Tuning an antibody against an archaeal Cdc6 protein

Our starting design is an antibody Fv that sits across several helices of its target, an archaeal Cdc6 AAA+ ATPase-type lid domain-containing protein. Every structure here, and every gain, loss or tie in binding, is computed rather than measured.

Target: MSILGLFQTNGIYLERFSKNQIFDILKFRAERGLRKNVITDKIIEEIAEIAFTVGDIRYGINLLWKSAKISESKELSYISSECIKEADGKIINSKIQEY

Starting design: VH: EVQLQESGPSLVKPSQTLSLTCSVTGDVELADSWSWIRKFPGNKLEYMGYISFRGTTDYHPSLKSRISITRDTSKNQHYLQLSSVTTEDTATYYCANFRLGYWGEGTLVTVSA VL: DIVLTQSPATLSVTPGDSVSLSCRASQSVSVNLHWYQQKSHESPRLLIKYASQSVSGIPSRFSGSGSGTDFTLSINSVETEDFGMYFCQQSLLDPLTFGGGTKLEIK

Modelled complex:
């Protein structure tokens, strides 16, 4: 579910996060959860674009972590666009198989 | 919904710079990141480059010395410039957003003396 | 660059036939392989995404399969509106690349 659930407890209607807001959130999470210099702003932009299209910041956060896991499994010292795209494809295909 | 329209000269002389505009209408908030693709005679498609919603560019390595993609967010327009063209740059040029599935109608550019 | 090789180059069929179009990648692209149709004087239209996933508004006679290096687009009972070019496109490794296309034409 998106982060919107945190803001609806008081009956306040919140707008969808912008791409720039999603970028800032993802960058903050990456700085806390990853070693230094393993992800670039360009890669965070790519995740933000995907999360915006899905309409769910939690999808973006999940994509960040799955991409990091793929990078580790390939013994890479950085998260590449390939890691993001592979993770995204696997998430999409696993959801279809669940139906 | 988003509409994309390419525009610019249909004929360019060798050694000149090819300049195209992609105009975006409709839900323009969705339309802040775009790719350029071209289709050669013989139906070969080539990704040319991309500009992100933050203005970050990414170019096909074979074009990197000749290509520039820019934007004017106040006009909802994206621009392609390809310098030093030859007859091999004759193609139909498209702007597109792959993730959203939007493609422009395409514009044929012929490079000829 | 990842090379996508499509076969056959041309496929001549009668409406009502069922056909399969092949796309082979020079190295694995996982499931990050997409299929497009382009009819004369039209823009490319996305048919199948991520190897096998349906796209809203696309007839159910179009289906896709495969992963890694071998991918197939299947058309059950070709209709006259299906004639045109078909391209595969990979999105895993930069730069994004397209196959050379298969022309589907009336016999």
């Amino acid at each position: 579910m998106s982060i919107l659930g945190l803001f609806q407890t008081n009956g306040i209607y919140l707008e969808r996060f912008s791409k720039n807001q999603i970028f800032d959130i993802l960058k903050f999470r990456a700085e806390r959860g990853l070693r230094k210099n393993v992800i670039t702003d360009k890669i965070i932009e790519e995740i933000a674009e995907i999360a915006f299209t899905v309409g769910d910041i939690r999808y973006g956060i999940n994509l960040l972590w799955k991409s990091a896991k793929i990078s580790e499994s390939k013994e890479l010292s950085y998260i590449s666009s390939e890691c993001i795209k592979e993770a995204d494809g696997k998430i999409i295909n696993s959801k279809i198989q669940e139906y | 919904e988003v509409q994309l329209q390419e525009s610019g000269p249909s004929l360019v002389k060798p050694s000149q710079t090819l300049s195209l505009t992609c105009s975006v209408t409709g839900d323009v908030e969705l339309a802040d990141s775009w790719s350029w693709i071209r289709k050669f005679p013989g139906n070969k498609l080539e990704y040319m480059g991309y500009i992100s919603f933050r203005g970050t560019t990414d170019y096909h390595p074979s074009l990197k010395s000749r290509i520039s993609i820019t934007r004017d967010t106040s006009k909802n327009q994206h621009y392609l410039q390809l310098s030093s063209v030859t007859t091999e740059d004759t193609a139909t040029y498209y702007c597109a957003n792959f993730r959203l599935g939007y493609w422009g109608e395409g514009t044929l550019v012929t490079v000829s003396a | 660059d990842i090379v996508l090789t499509q076969s056959p180059a041309t496929l001549s069929v009668t409406p009502g036939d069922s056909v399969s179009l092949s796309c082979r990648a020079s190295q694995s692209v996982s499931v990050n392989l997409h299929w497009y149709q382009q009819k004369s004087h039209e823009s490319p239209r996305l048919l199948i995404k991520y190897a096998s996933q349906s796209v809203s508004g696309i007839p159910s006679r179009f289906s896709g399969s495969g992963s890694g290096t071998d991918f197939t687009l299947s058309i059950n009972s070709v209709e006259t509106e299906d004639f045109g070019m078909y391209f595969c496109q990979q999105s895993l490794l930069d730069p994004l690349t397209f196959g050379g296309g298969t022309k589907l034409e009336i016999k």

Numbering runs sequentially along each chain. Heavy CDR2 gathers around target Glu45, while heavy CDR1 reaches Lys19, Glu49 and Phe52. The light chain lies along the target helix bearing Glu82, Lys85 and Ile92.

Problem: Is predicted binding diminished in the variant with heavy F98R and R99P?

Solution: No, it is enhanced. Heavy Phe98 makes no lasting contact, whereas Arg98 forms a salt bridge with target Glu49. Heavy Pro99 gives up the old arginine's bridge to target Asp88 and its packing against Ile50 and Thr53. Positive charge may be more useful beside Glu49, which also sheds a close approach by the like-charged heavy Asp32. Both mutations enter the running best.

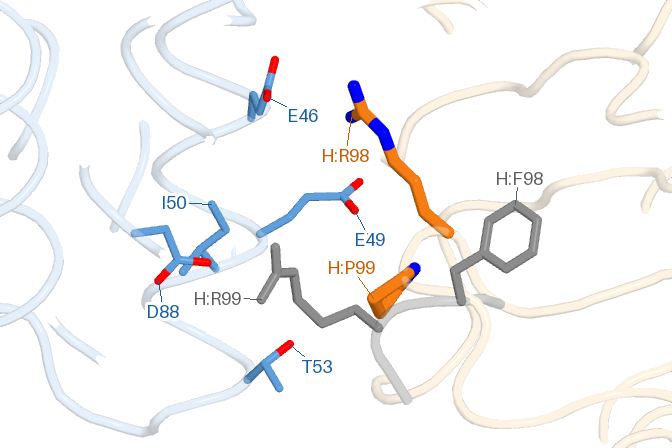
Heavy F98R and R99P, with old side chains gray, new ones orange, and target residues including Glu49 and Asp88 blue. The close-ups each come from a single predicted structure, whose polar contacts are dashed; the discussion ignores those that don't recur across predictions.

Problem: Would the variant with heavy D32E and light S52V be expected to bind less well than the running best?

Solution: Yes, much weaker binding is predicted. Heavy Asp32 forms a salt bridge with target Lys19, which Glu32 only grazes. Light Val52 adds just a glancing touch on target Ile96. Glutamate keeps the charge, so its extra length may be the trouble.

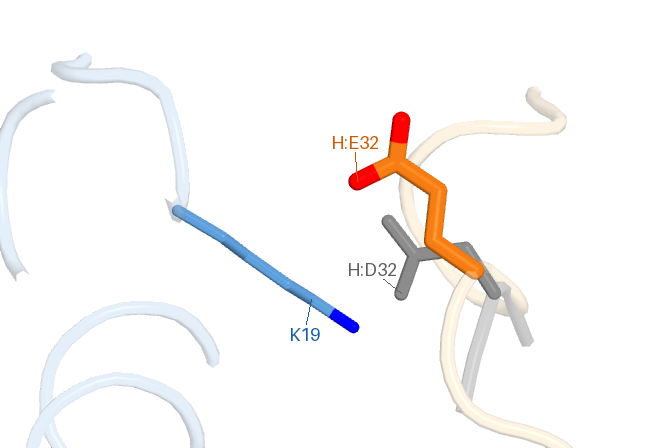
Heavy D32E beside target Lys19.

Problem: Is light S30Y favourable or unfavourable for predicted binding?

Solution: Unfavourable. Where serine has no steady partner, the tyrosine lies against target Glu86 and hydrogen-bonds to it. The light Ser91 backbone also gains a bond to target Lys85, while light Val31 leaves target Asn93. These contacts do not readily explain the decline.

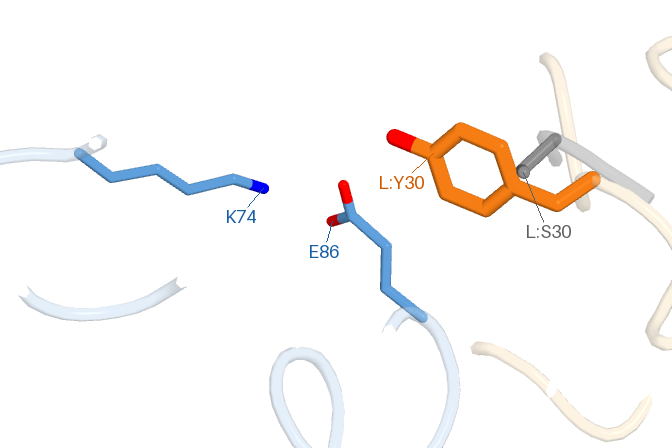
Light S30Y with target Lys74 and Glu86.

Problem: If we introduce heavy S33M and S52Y, should we expect improvement?

Solution: No, expect a decline. Heavy Ser33 and Ser52 hydrogen-bond to target Glu49 and Glu45, respectively. Their replacements trade those bonds for broader packing, and heavy Arg54 loses its salt bridge to Glu45. Despite new hydrogen bonds elsewhere, covering carboxylates while removing their polar partners is probably costly.

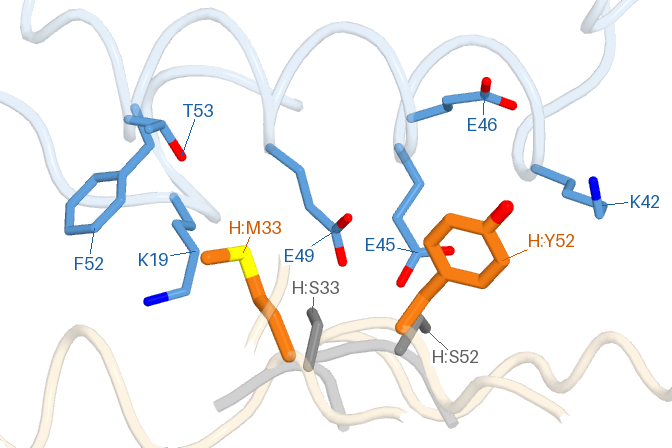
Heavy S33M and S52Y among target residues including Lys19, Glu45 and Glu49.

Problem: How does light S54R look for binding?

Solution: Unremarkable, with predicted binding about the same. Neither side chain engages the target, and the mutation is not kept.

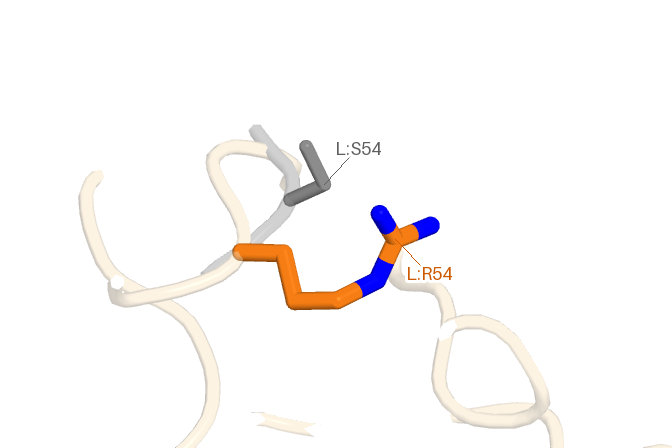
Light S54R, with no target residue near enough to draw.

Problem: Would heavy R54K with D58N make this binder worse or better?

Solution: Far worse, as modelled. Heavy Lys54 still rests against target Phe23 and Glu45 and adds a hydrogen bond to Asn20, but lacks arginine's salt bridge to Glu45. Neutral heavy Asn58 loses aspartate's bridge to target Lys42 and hardly reaches it. The missing charge pairs are the likely cause, though we cannot divide the blame.

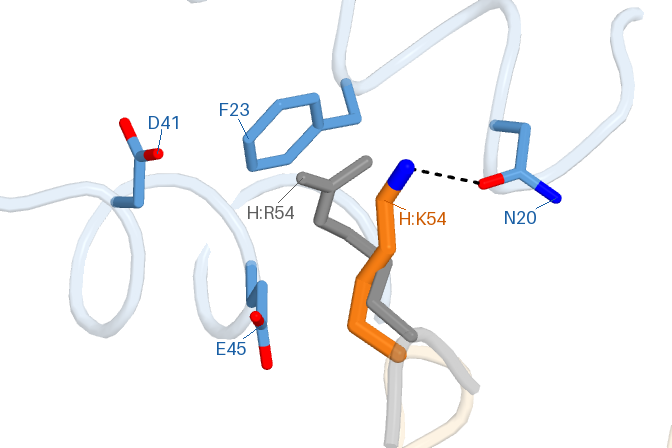
Heavy R54K with target Asn20, Phe23, Asp41 and Glu45.

Problem: Does heavy D32S diminish predicted binding?

Solution: No, it enhances it. The salt bridge to target Lys19 becomes a hydrogen bond, and the surrounding loop gains contacts. Heavy Asp27 pairs with target Arg16, while heavy Glu29 packs against Arg16 and bonds through its backbone to Lys19. The smaller serine seems to let the loop settle closer. This becomes the running best.

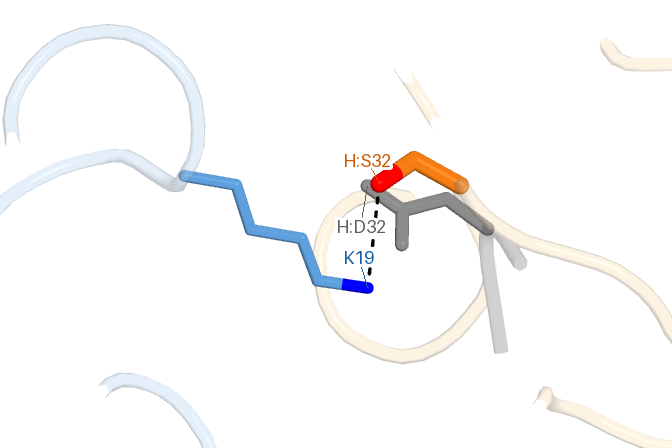
Heavy D32S beside target Lys19.

Problem: Is weaker binding expected from heavy F53H?

Solution: Yes, far weaker binding is predicted. Heavy Phe53 nestles among target Lys19, Asn20, Phe23, Glu45 and Ala48. Histidine, smaller and more polar, loses Phe23 and Ala48, suggesting that the hydrophobic part of this site matters.

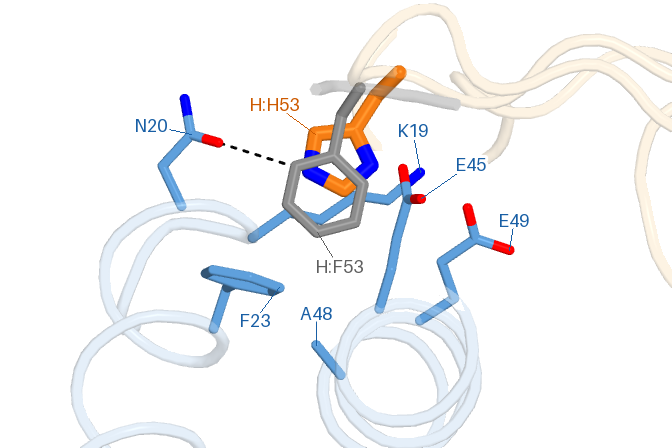
Heavy F53H among target residues including Phe23 and Ala48.

Problem: Are heavy D27E, S32Q and S33W together favourable or unfavourable?

Solution: Strongly unfavourable in the prediction. Heavy Glu27 loses the salt bridge to target Arg16, and heavy Gln32 the hydrogen bond to target Lys19. Heavy Trp33 spreads over target Glu45, Glu46 and Glu49 without serine's bond to Glu49. These positions appear to suit short polar side chains.

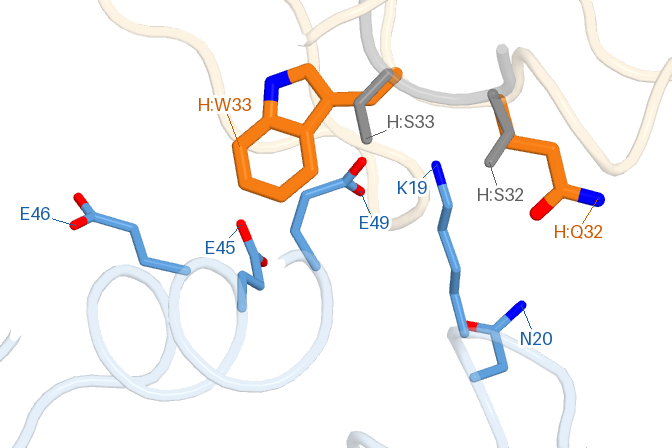
Heavy S32Q and S33W near target Lys19, Glu45, Glu46 and Glu49.

Problem: If we introduce light L93R, should the binder improve?

Solution: No, expect a steep decline. Arginine retains leucine's packing against target Glu82 and adds a salt bridge. But the antibody shifts, and heavy CDR1 loses its hold on target Arg16 and Phe52. A local gain apparently costs contacts across the interface.

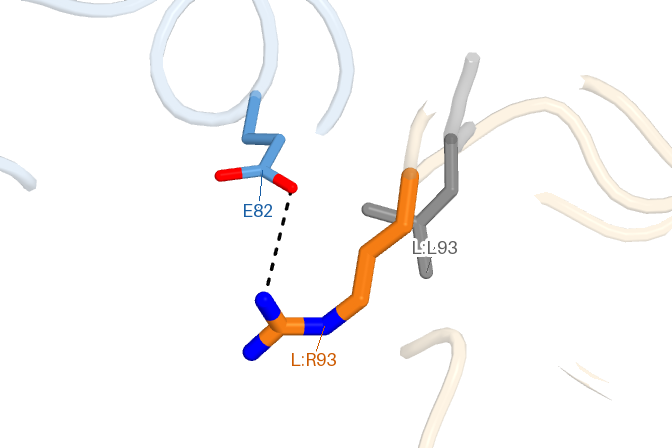
Light L93R beside target Glu82.

Problem: How do light S30Y and L93R look in combination?

Solution: Very poor; computed binding deteriorates sharply. The tyrosine meets target Glu86 and the arginine bridges to Glu82, yet heavy Leu30 again leaves target Phe52, and heavy-chain packing against target Arg16 and Glu49 suffers. Neither mutation rescues the other.

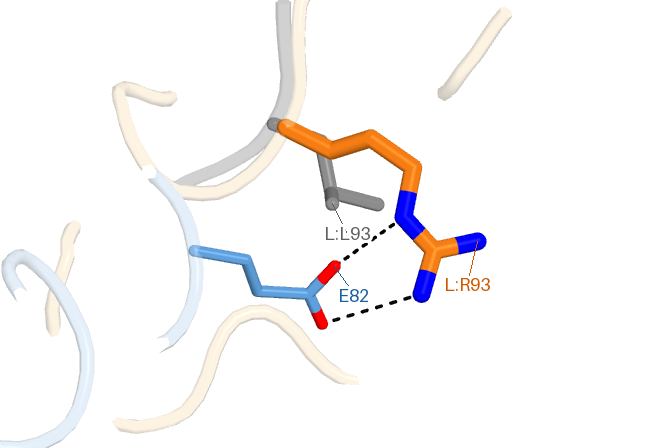
Light L93R in the paired variant, with target Glu82.

Problem: Hypothetically, would heavy L30K with light S30Y make predicted binding worse or better?

Solution: Worse. The tyrosine again bonds to target Glu86, but heavy Lys30 merely brushes target Lys19 and Phe52. Leucine's compact hydrocarbon probably suits that aromatic ring better, although S30Y, unfavourable earlier, could explain the decline itself.

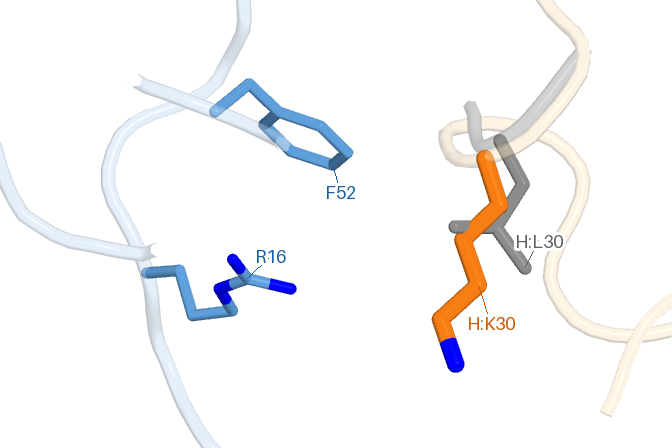
Heavy L30K with target Arg16 and Phe52.

Problem: Is predicted binding diminished by heavy S52L, F53Q and R54K?

Solution: Yes, greatly. This variant cannot be placed reliably on the target, so its contacts are unknown. The original residues supply a hydrogen bond, aromatic packing and a salt bridge around target Glu45, and replacing them together plausibly removes an anchor.

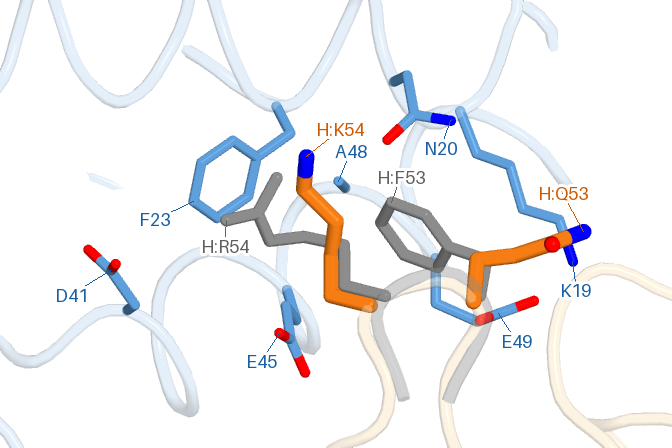
Heavy F53Q and R54K laid onto the earlier design's pose, near target Phe23, Glu45 and Ala48.

Problem: Would the light V55M variant be expected to bind less well than the running best?

Solution: No, comparable binding is predicted. Neither valine nor methionine finds a steady partner on the target, and valine stays.

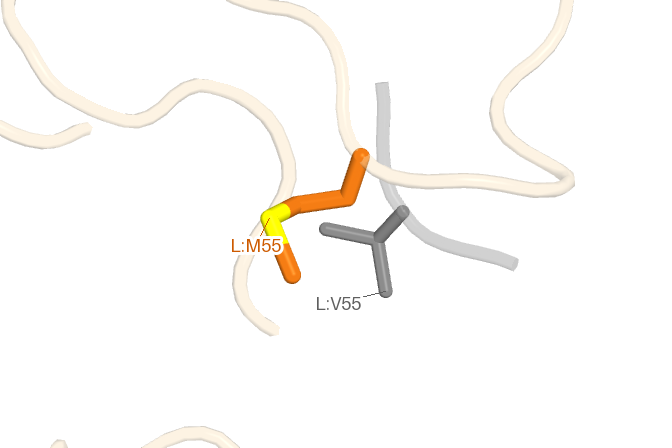
Light V55M, with no target residue within drawing distance.

Problem: Is heavy W34L with light N32Q and L92F favourable or unfavourable?

Solution: Favourable, as computed. Light Gln32 keeps asparagine's hydrogen bond to the target Lys85 backbone and adds packing, while the light Ser91 backbone gains a bond to that lysine. Light Phe92 covers target Glu82, Lys85 and Glu86, as leucine does. Neither residue at heavy position 34 makes lasting contact. A snugger fit around Lys85 may outweigh the losses, which include heavy Arg98's bridge to target Glu46 and light Tyr50's bond to target Asp88. No single mutation can take the credit, and all three are kept.

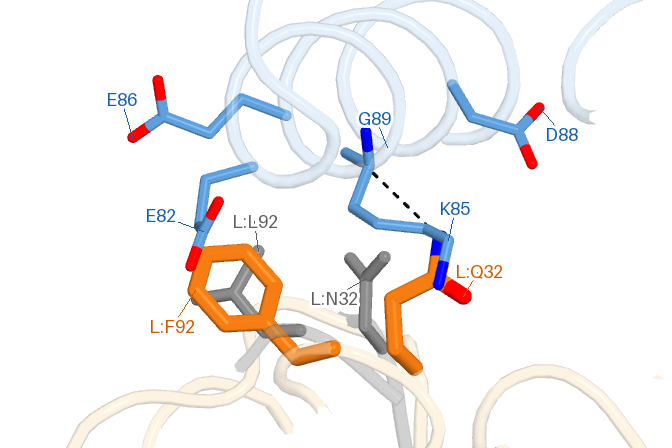
Light N32Q and L92F among target residues including Glu82, Lys85 and Glu86.

The best design overall carries heavy D32S, W34L, F98R and R99P with light N32Q and L92F. It is predicted to bind far better than the start, through a confidently modelled interface.

Final design: VH: EVQLQESGPSLVKPSQTLSLTCSVTGDVELASSLSWIRKFPGNKLEYMGYISFRGTTDYHPSLKSRISITRDTSKNQHYLQLSSVTTEDTATYYCANRPLGYWGEGTLVTVSA VL: DIVLTQSPATLSVTPGDSVSLSCRASQSVSVQLHWYQQKSHESPRLLIKYASQSVSGIPSRFSGSGSGTDFTLSINSVETEDFGMYFCQQSFLDPLTFGGGTKLEIK

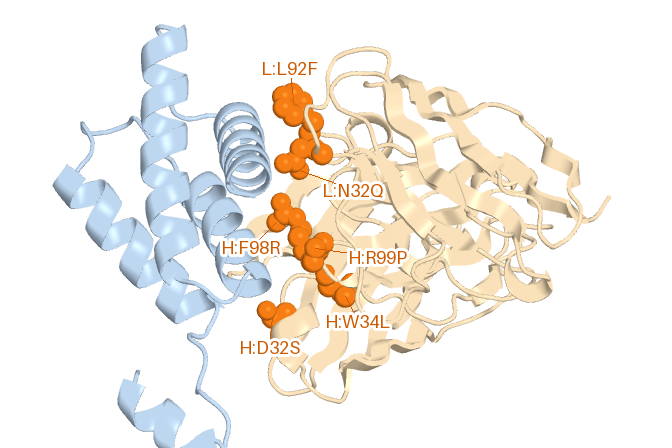
The whole final complex, with the target pale blue, the binder pale orange and mutated side chains as orange spheres.

So what does this target want? The predictions favour an anchor in heavy CDR2: hydrophobic Phe53 against target Phe23 and Ala48, the hydroxyls of heavy Ser52 and Thr56 on target Glu45, heavy Arg54 bridging target Asp41 and Glu45, and heavy Asp58 paired with target Lys42. In heavy CDR1, they favour Asp27 and Leu30, facing target Arg16 and Phe52, and serines at 32 and 33, facing target Lys19 and Glu49. Heavy Arg98 with Pro99 helps when introduced, though neither holds a steady contact in the final model. On the light chain, Gln32 and Phe92 supply hydrogen bonding and packing around target Lys85.

The predictions discourage bulk in place of the heavy chain's hydrogen-bonding serines, polar substitutes for its Phe53, and disruption of its CDR2 salt bridges. They also disfavour light Tyr30 and Arg93: an attractive new contact must be judged by how the whole interface responds.